The target was the bacterial ribonuclease VapC.

Target sequence: MSGYLLDTNVISELAKTPPDRHVVTFLKTMDDLWVPVIALYEIEYGLQLLPQGRRRNSIAAVMAGFLDEYNERTLSLDGEAAEYAGGLRAEAHRSGRRLRIADALIAGIAAANDLALATRNVADFDYLPIEVTNPWQSA

Starting minibinder sequence: SNPDARFVKRELKKLARKLKKEGVENEDIMQAVLALYPELKAKLEAASPGGAPLKFSHIDAIAVYVDVMLGLDSDD

Backbone model:
Amino acid sequence: MSGYLLDTNVISELAKTPPDRHVVTFLKTMDDLWVPVIALYEIEYGLQLLPQGRRRNSIAAVMAGFLDEYNERTLSLDGEAAEYAGGLRAEAHRSGRRLRIADALIAGIAAANDLALATRNVADFDYLPIEVTNPWQSA
Amino acid sequence: SNPDARFVKRELKKLARKLKKEGVENEDIMQAVLALYPELKAKLEAASPGGAPLKFSHIDAIAVYVDVMLGLDSDD
């Protein structure tokens, strides 16, 4: 049974009011979901760029609630994942593509853990030897 | 479905419906739902120490909010 690694954009969808119904259904019904540590970095960075105030606090509360429940399913960037990430980024380069460092690290974690990647940005990954799914397009 | 999960779902629906009818802004409704969920979870877990974990997650609470706001909630 393959599981999913969640790209940051899937997690951050939960902060919209309301989030996309298909994304919520995907997250609710799938049992084997994992969070890459890179998503924690990207979420914190995005929060810190927002002005202090009620909107930032509301987004932070939603993200914290979700991430706390996934604390035991958050995957680190270990040596194997880093090596996969480097290989995938080199493959992208040879294909004429510019894979962002953060995306390469996420893809490396997915590859090292034999997980499919759930993301809105399928085109950023679908030329790589990893399985990719778009939760916004689920039936 | 789990009777405790059904109870939590109904309480969150009731709150979201009430606030929507009162014209509360979407962001404030979502925050109220997400604030109530851990309180209900804590009460149920305290009432059954050592029992099975509540089969109702943060995502399920968000799903209730989404269904109410889109007019897709059932009356069960």

All structures and outcomes described here were predicted by computer, and none was measured.

The first mutant carried A63L, in the binder's third helix, where Ala63 only grazed the target's Val24 and Lys28. It was predicted to bind worse than the starting design, which remained the baseline. The mutant could not be placed on the target with confidence, so its contacts were unknown. A leucine may have been too bulky for a position so near the target's surface.

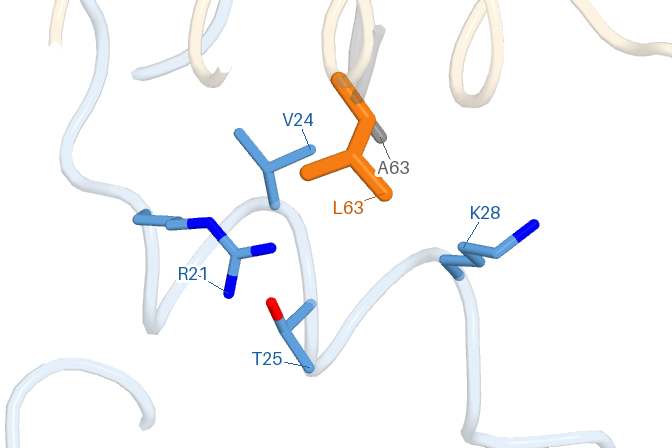
A63L beside the target's Arg21, Val24, Thr25 and Lys28, with the old side chain in gray, the new one in orange and target residues in blue. These views use one predicted model apiece and draw its polar contacts as dashes; only those that persist from model to model count as bonds in the text.

E27K reversed a charge in the binder's second helix, where Glu27 lay against the target's Ser58 and formed a hydrogen bond with it. The prediction was for worse binding, and the mutation was dropped. Again no reliable arrangement of the complex emerged. The target's Arg54 and Arg55 stood nearby, and they would plausibly have repelled a lysine.

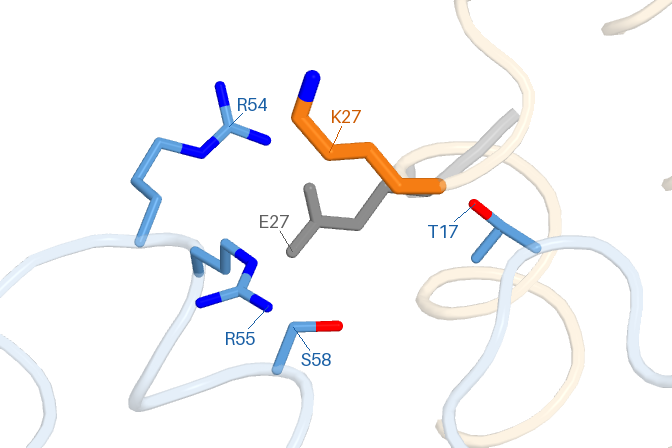
E27K with the target's Thr17, Arg54, Arg55 and Ser58.

One turn along the same helix, Q31M replaced a glutamine that touched the target's Ser58 and hydrogen-bonded to its backbone. Predicted binding was about the same, and the baseline kept Gln31. Methionine preserved the contact with Ser58 without the hydrogen bond, which suggested that this bond contributed little.

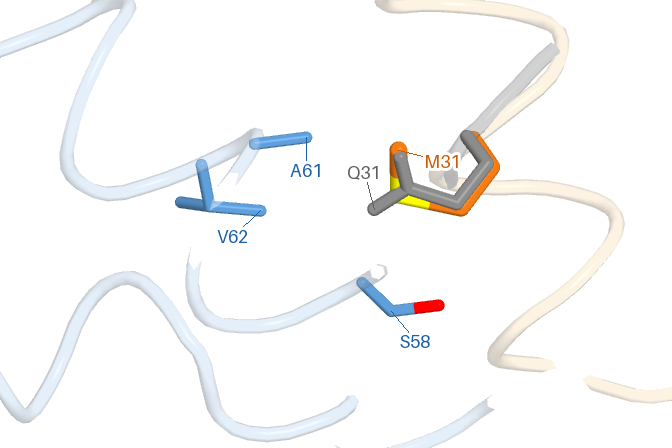
Q31M with the target's Ser58, Ala61 and Val62.

H58R altered the binder's third helix. His58 rested against the target's Gly65 and Glu69, and its backbone formed a hydrogen bond with Glu69. This mutant was expected to bind about as well as the baseline and was not adopted. Arginine kept these interactions, as might be expected of a backbone bond, but its positive charge found no salt bridge with Glu69. Elsewhere, the binder's Asn26 settled against the target's Thr17, while the binder's Gln31 lost its hydrogen bond.

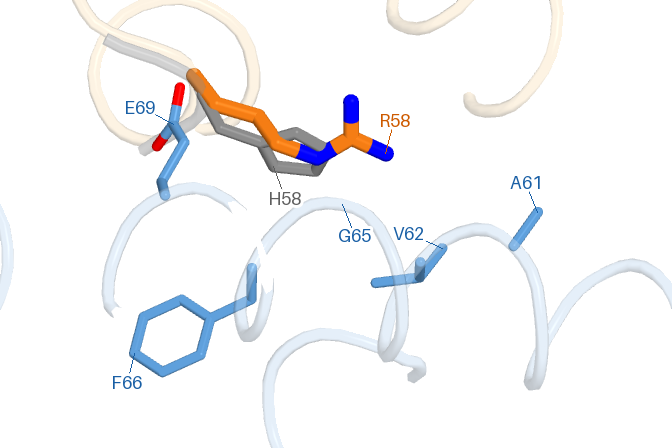
H58R with the target's Ala61, Val62, Gly65, Phe66 and Glu69.

S57W put a large aromatic ring in the loop before the binder's third helix, where Ser57 made only glancing contact with the target's Glu69. Predicted binding hardly moved, so serine stayed. Trp57 lay against Glu69 and its neighbors shifted. The binder's His58 exchanged side-chain contact with Glu69 for the target's Phe66 and a hydrogen bond to the backbone of Val62, while the binder's Ile59 traded Phe66 for Val24. The gains and losses apparently canceled.

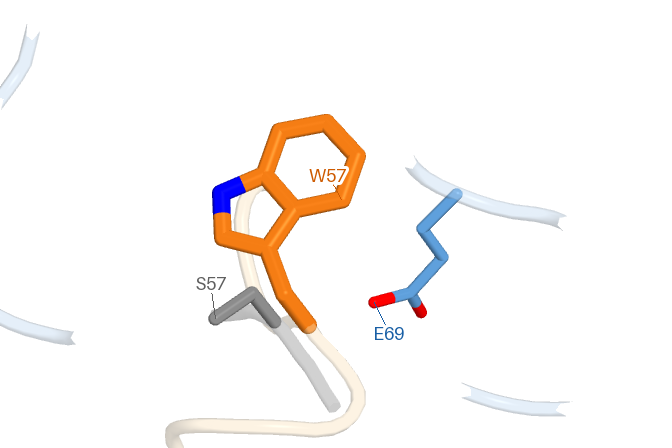
S57W with the target's Glu69.

S57T added just a methyl group to the same serine at the fringe of the target's Glu69. The mutant was predicted to bind much like the baseline, which was retained. Threonine skimmed Glu69 as serine had, and the binder's Met30 lost touch with the target's Val62. So conservative a mutation seemed to offer the target nothing new.

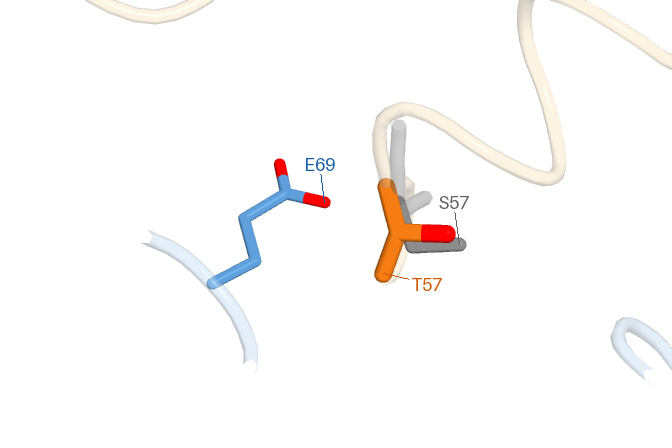
S57T with the target's Glu69.

S57R exchanged that lightly engaged serine for a long, positively charged side chain. Predicted binding was far better, and this mutant became the baseline. Arg57 formed a hydrogen bond with the backbone of the target's Lys28, rather than pairing with the acidic Glu69. The binder's His58 moved off Glu69 onto the target's Val62 and Phe66, the binder's Ile59 left Phe66, and the binder's Asn26 came to rest on the target's Thr17. Tryptophan had caused some similar shifts without benefit, so the likelier explanation was the new bond. Arginine combines reach with a hydrogen-bond donor at its tip, which suits an exposed backbone carbonyl.

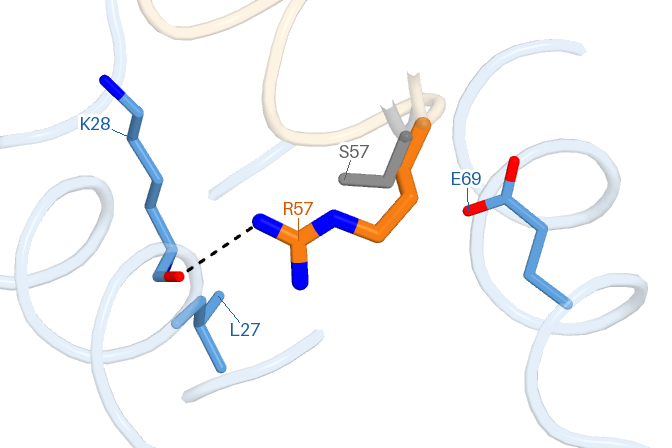
S57R with the target's Leu27, Lys28 and Glu69.

I59M changed a third-helix residue that nestled among the target's Leu14, Val24, Leu27 and Lys28. The mutant was predicted to bind far worse, and Ile59 was kept. Methionine still met Leu14, Val24 and Leu27 but swapped Lys28 for Phe66, and the binder's His58 slipped from the target's Val62 back toward Glu69. These modest differences did not fully explain so large a loss. The compact, branched isoleucine probably fitted this hydrophobic patch more closely than a flexible chain could.

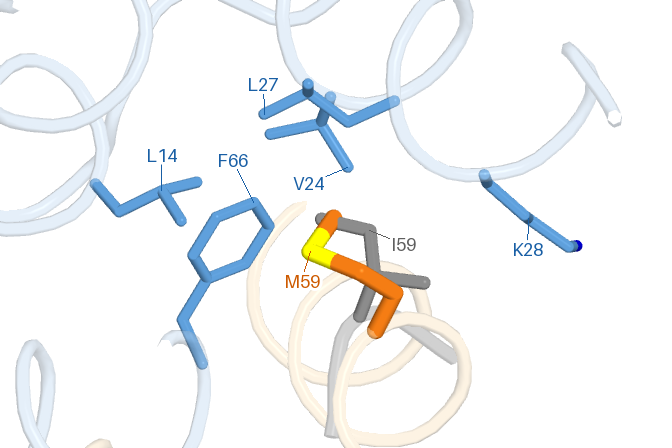
I59M with the target's Leu14, Val24, Leu27, Lys28 and Phe66.

E27T shortened and neutralized the binder's Glu27, which still touched and hydrogen-bonded to the target's Ser58. Worse binding was predicted, leaving the baseline unchanged. Threonine made only faint contact with the target's Thr17 and Ser58, and the binder's Ile62 parted from the target's Val24. Although it could form hydrogen bonds, the new side chain seemed too short to bridge the gap.

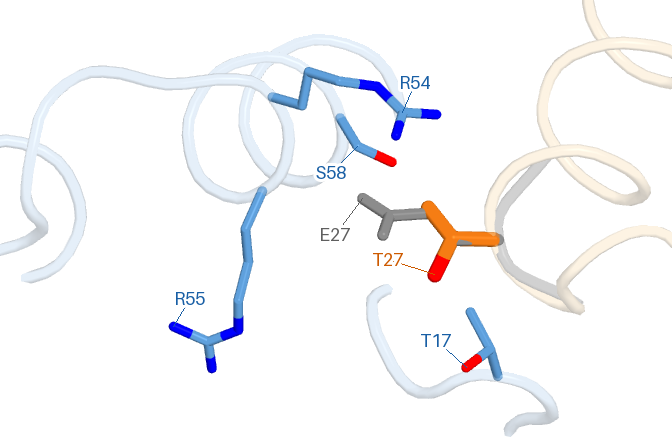
E27T with the target's Thr17, Arg54, Arg55 and Ser58.

R57V placed a small hydrophobic residue in the loop, where the binder's Arg57 had been bonded to the backbone of the target's Lys28. The computed outcome was far worse binding, and arginine stayed. Val57 merely brushed the target's Glu69, and the binder's His58 returned from Val62 to Glu69. The binder's Asp60 gained a salt bridge with Lys28 and its Ala63 moved against the same residue, but these evidently did not compensate. The result supported the inference that arginine's reach to the backbone mattered.

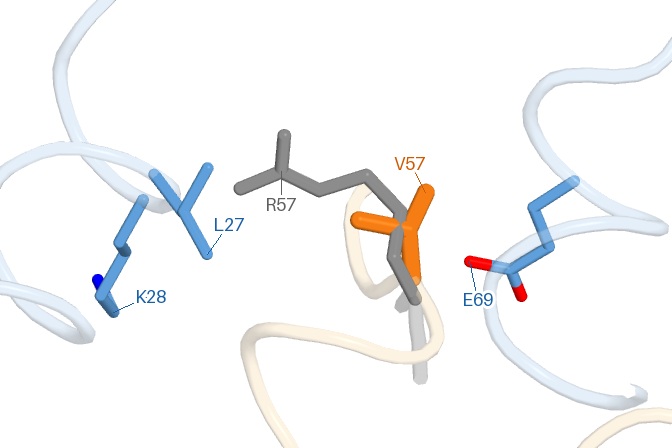
R57V with the target's Leu27, Lys28 and Glu69.

E27V substituted a branched hydrocarbon for the glutamate bonded to the target's Ser58. This mutant was predicted to bind worse and was set aside. Valine leaned on the target's Thr17 instead of Ser58, and the binder's Ile62 again lost the target's Val24. Threonine and valine have nearly the same shape, so their shared outcome pointed to short reach or branching near the backbone, whatever the polarity. Such branching also tends to suit helices poorly.

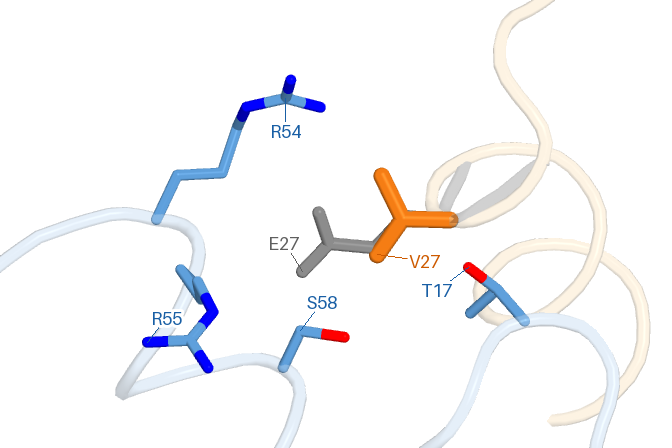
E27V with the target's Thr17, Arg54, Arg55 and Ser58.

M30Y introduced a phenolic ring into the binder's second helix, where Met30 lay against the target's Thr17 and Val62. The mutant was predicted to bind better and replaced the baseline, with Arg57 carried along. Tyr30 kept both contacts, reached the target's Pro19 and hydrogen-bonded to the backbone of Leu14. The binder's Leu34 and Tyr65 gained contact with Val62 and Pro19, respectively, while its Asn26 let go of Thr17 and its His58 left Val62. Tyrosine probably succeeded by covering the same surface as methionine while adding a hydroxyl that could engage the target's main chain.

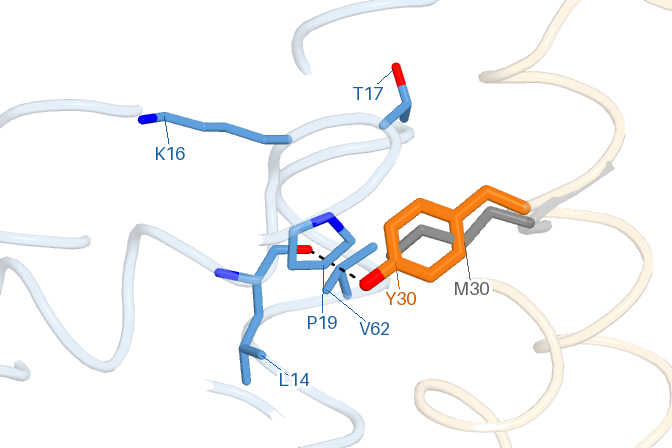
M30Y with the target's Leu14, Lys16, Thr17, Pro19 and Val62.

H58Y enlarged the ring of the binder's His58, which now touched the target's Gly65 and Phe66 and retained its backbone bond to Glu69. Better binding was predicted, and Tyr58 joined Tyr30 and Arg57 in the new baseline. The tyrosine preserved those interactions and extended to the target's Val62, although the binder's Tyr30 and Tyr65 drew away from Pro19. Glycine leaves a flat opening on a helix, and a broad ring may have covered this one better than histidine or the slender arginine tried earlier.

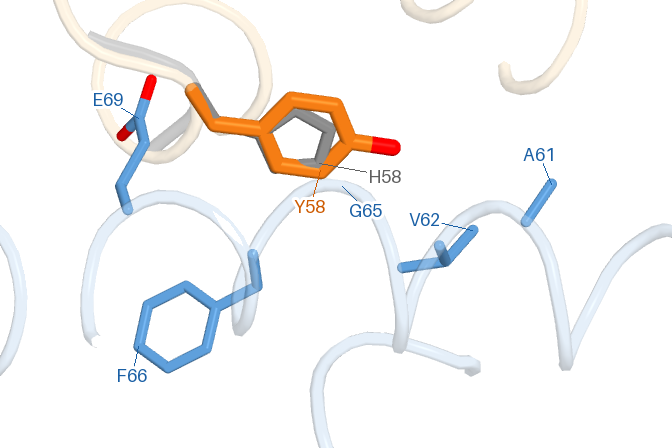
H58Y with the target's Ala61, Val62, Gly65, Phe66 and Glu69.

Q31R brought a positive charge to the binder's position 31, where glutamine now simply rested on the target's Ser58. There was no appreciable change in predicted binding, and Gln31 remained. Arginine hydrogen-bonded to Ser58 and lay alongside the target's Arg54, where repulsion between like charges may have offset the gain. Together with Q31M, this suggested a tolerant position.

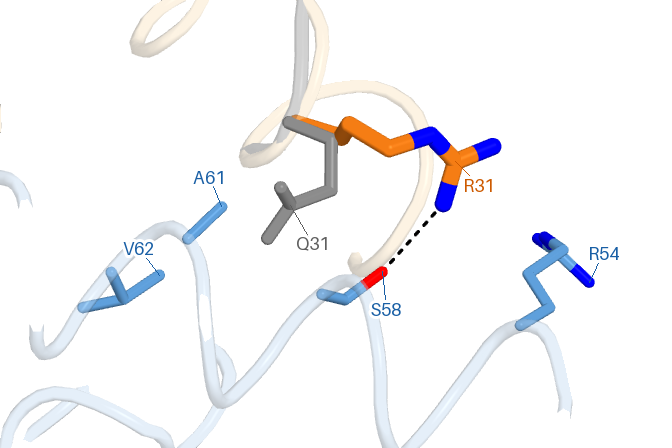
Q31R with the target's Arg54, Ser58, Ala61 and Val62.

D67K reversed the charge of the binder's Asp67, a third-helix residue with no persistent contact with the target. The mutant was predicted to bind about equally well and was not carried forward. Lysine made no lasting contact either, which probably explained the indifference. A salt bridge appeared between the binder's Asp60 and the target's Lys28, but brought no evident benefit.

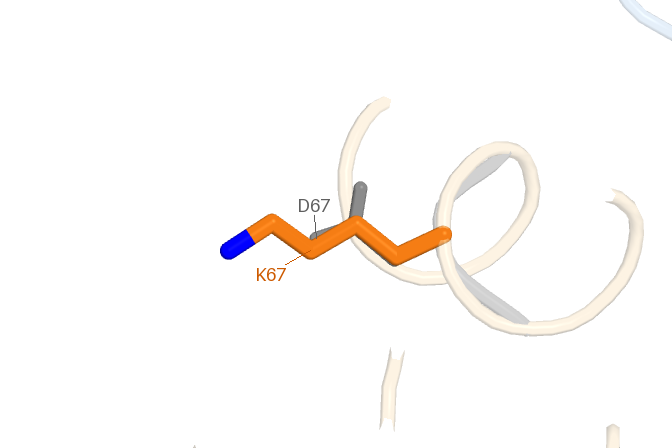
D67K, with no target residue near enough to be drawn.

A63P put proline in place of the alanine that lightly touched the target's Val24 and Lys28. Predicted binding became far worse, and the baseline stood. No trustworthy model of the complex was obtained. Proline cannot donate the backbone hydrogen bond that a helix requires, so it may have distorted the third helix, which carried much of the interface.

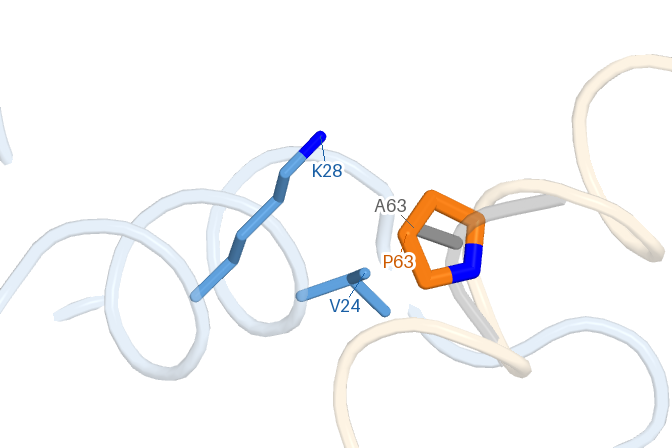
A63P with the target's Val24 and Lys28.

E27M replaced the binder's Glu27, which in this baseline lay against the target's Thr17 and formed a salt bridge with Arg55. Predicted binding was essentially unchanged, and glutamate was retained. Methionine lay along the target's Arg54 and Ser58, while the binder's Tyr30 regained Pro19 and its Gln31 hydrogen-bonded to Ser58. A negative charge thus seemed dispensable if the side chain was long, unbranched and not positive, although the other mutations here had been tested on earlier baselines.

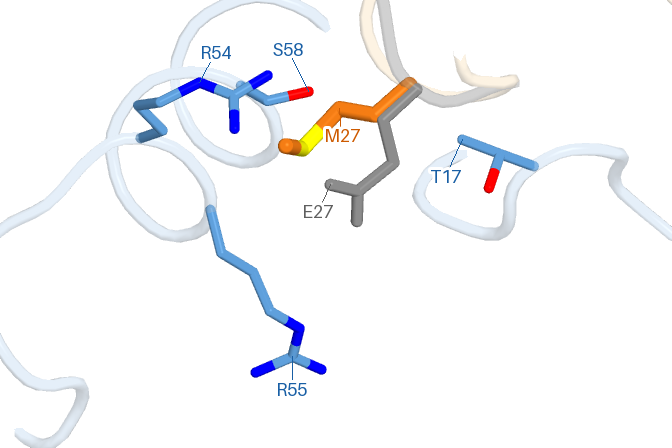
E27M with the target's Thr17, Arg54, Arg55 and Ser58.

The best design overall was M30Y+S57R+H58Y. It was predicted to bind far better than the starting design, and its interface was modeled with confidence.

Final sequence: SNPDARFVKRELKKLARKLKKEGVENEDIYQAVLALYPELKAKLEAASPGGAPLKFRYIDAIAVYVDVMLGLDSDD

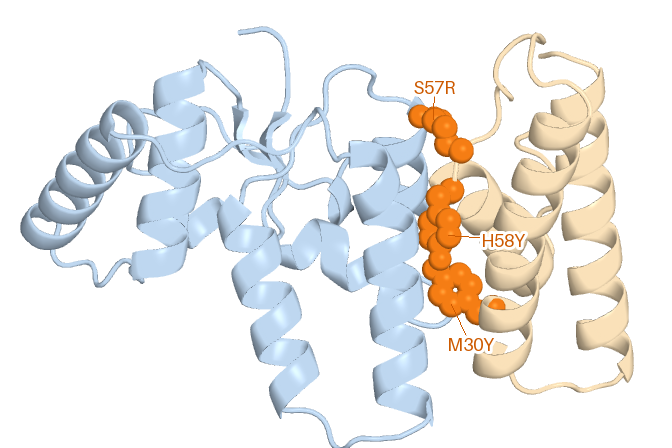
The final complex, with the target in pale blue, the binder in pale orange and the side chains that differ from the start as orange spheres.

The predictions favored a binder that combined close hydrophobic fit with hydrogen bonds to the target's backbone. The largest gain came from arginine at binder position 57, reaching the backbone of the target's Lys28. Tyrosine was favored at position 30, where it bonded to the backbone of Leu14 and covered Thr17 and Val62, and at position 58, where it spanned Val62, Gly65 and Phe66. Position 59 preferred isoleucine to methionine in the patch around the target's Leu14, Leu27 and Phe66. Position 27 did best with a long glutamate or methionine near the target's Arg54 and Arg55, whereas positions 31 and 67 tolerated the mutations tried.

Other binder residues completed the modeled interface but were never varied. Asp28 paired with the target's Arg54, Tyr37 bonded to Glu69, and Leu34, Ile62, Tyr65, Val66 and Leu70 supplied nonpolar contact with Val62 and the stretch from Leu14 to Val24. The predictions argued against lysine or short branched residues at binder position 27, against giving up Arg57 or Ile59, and against leucine or proline in place of the small Ala63.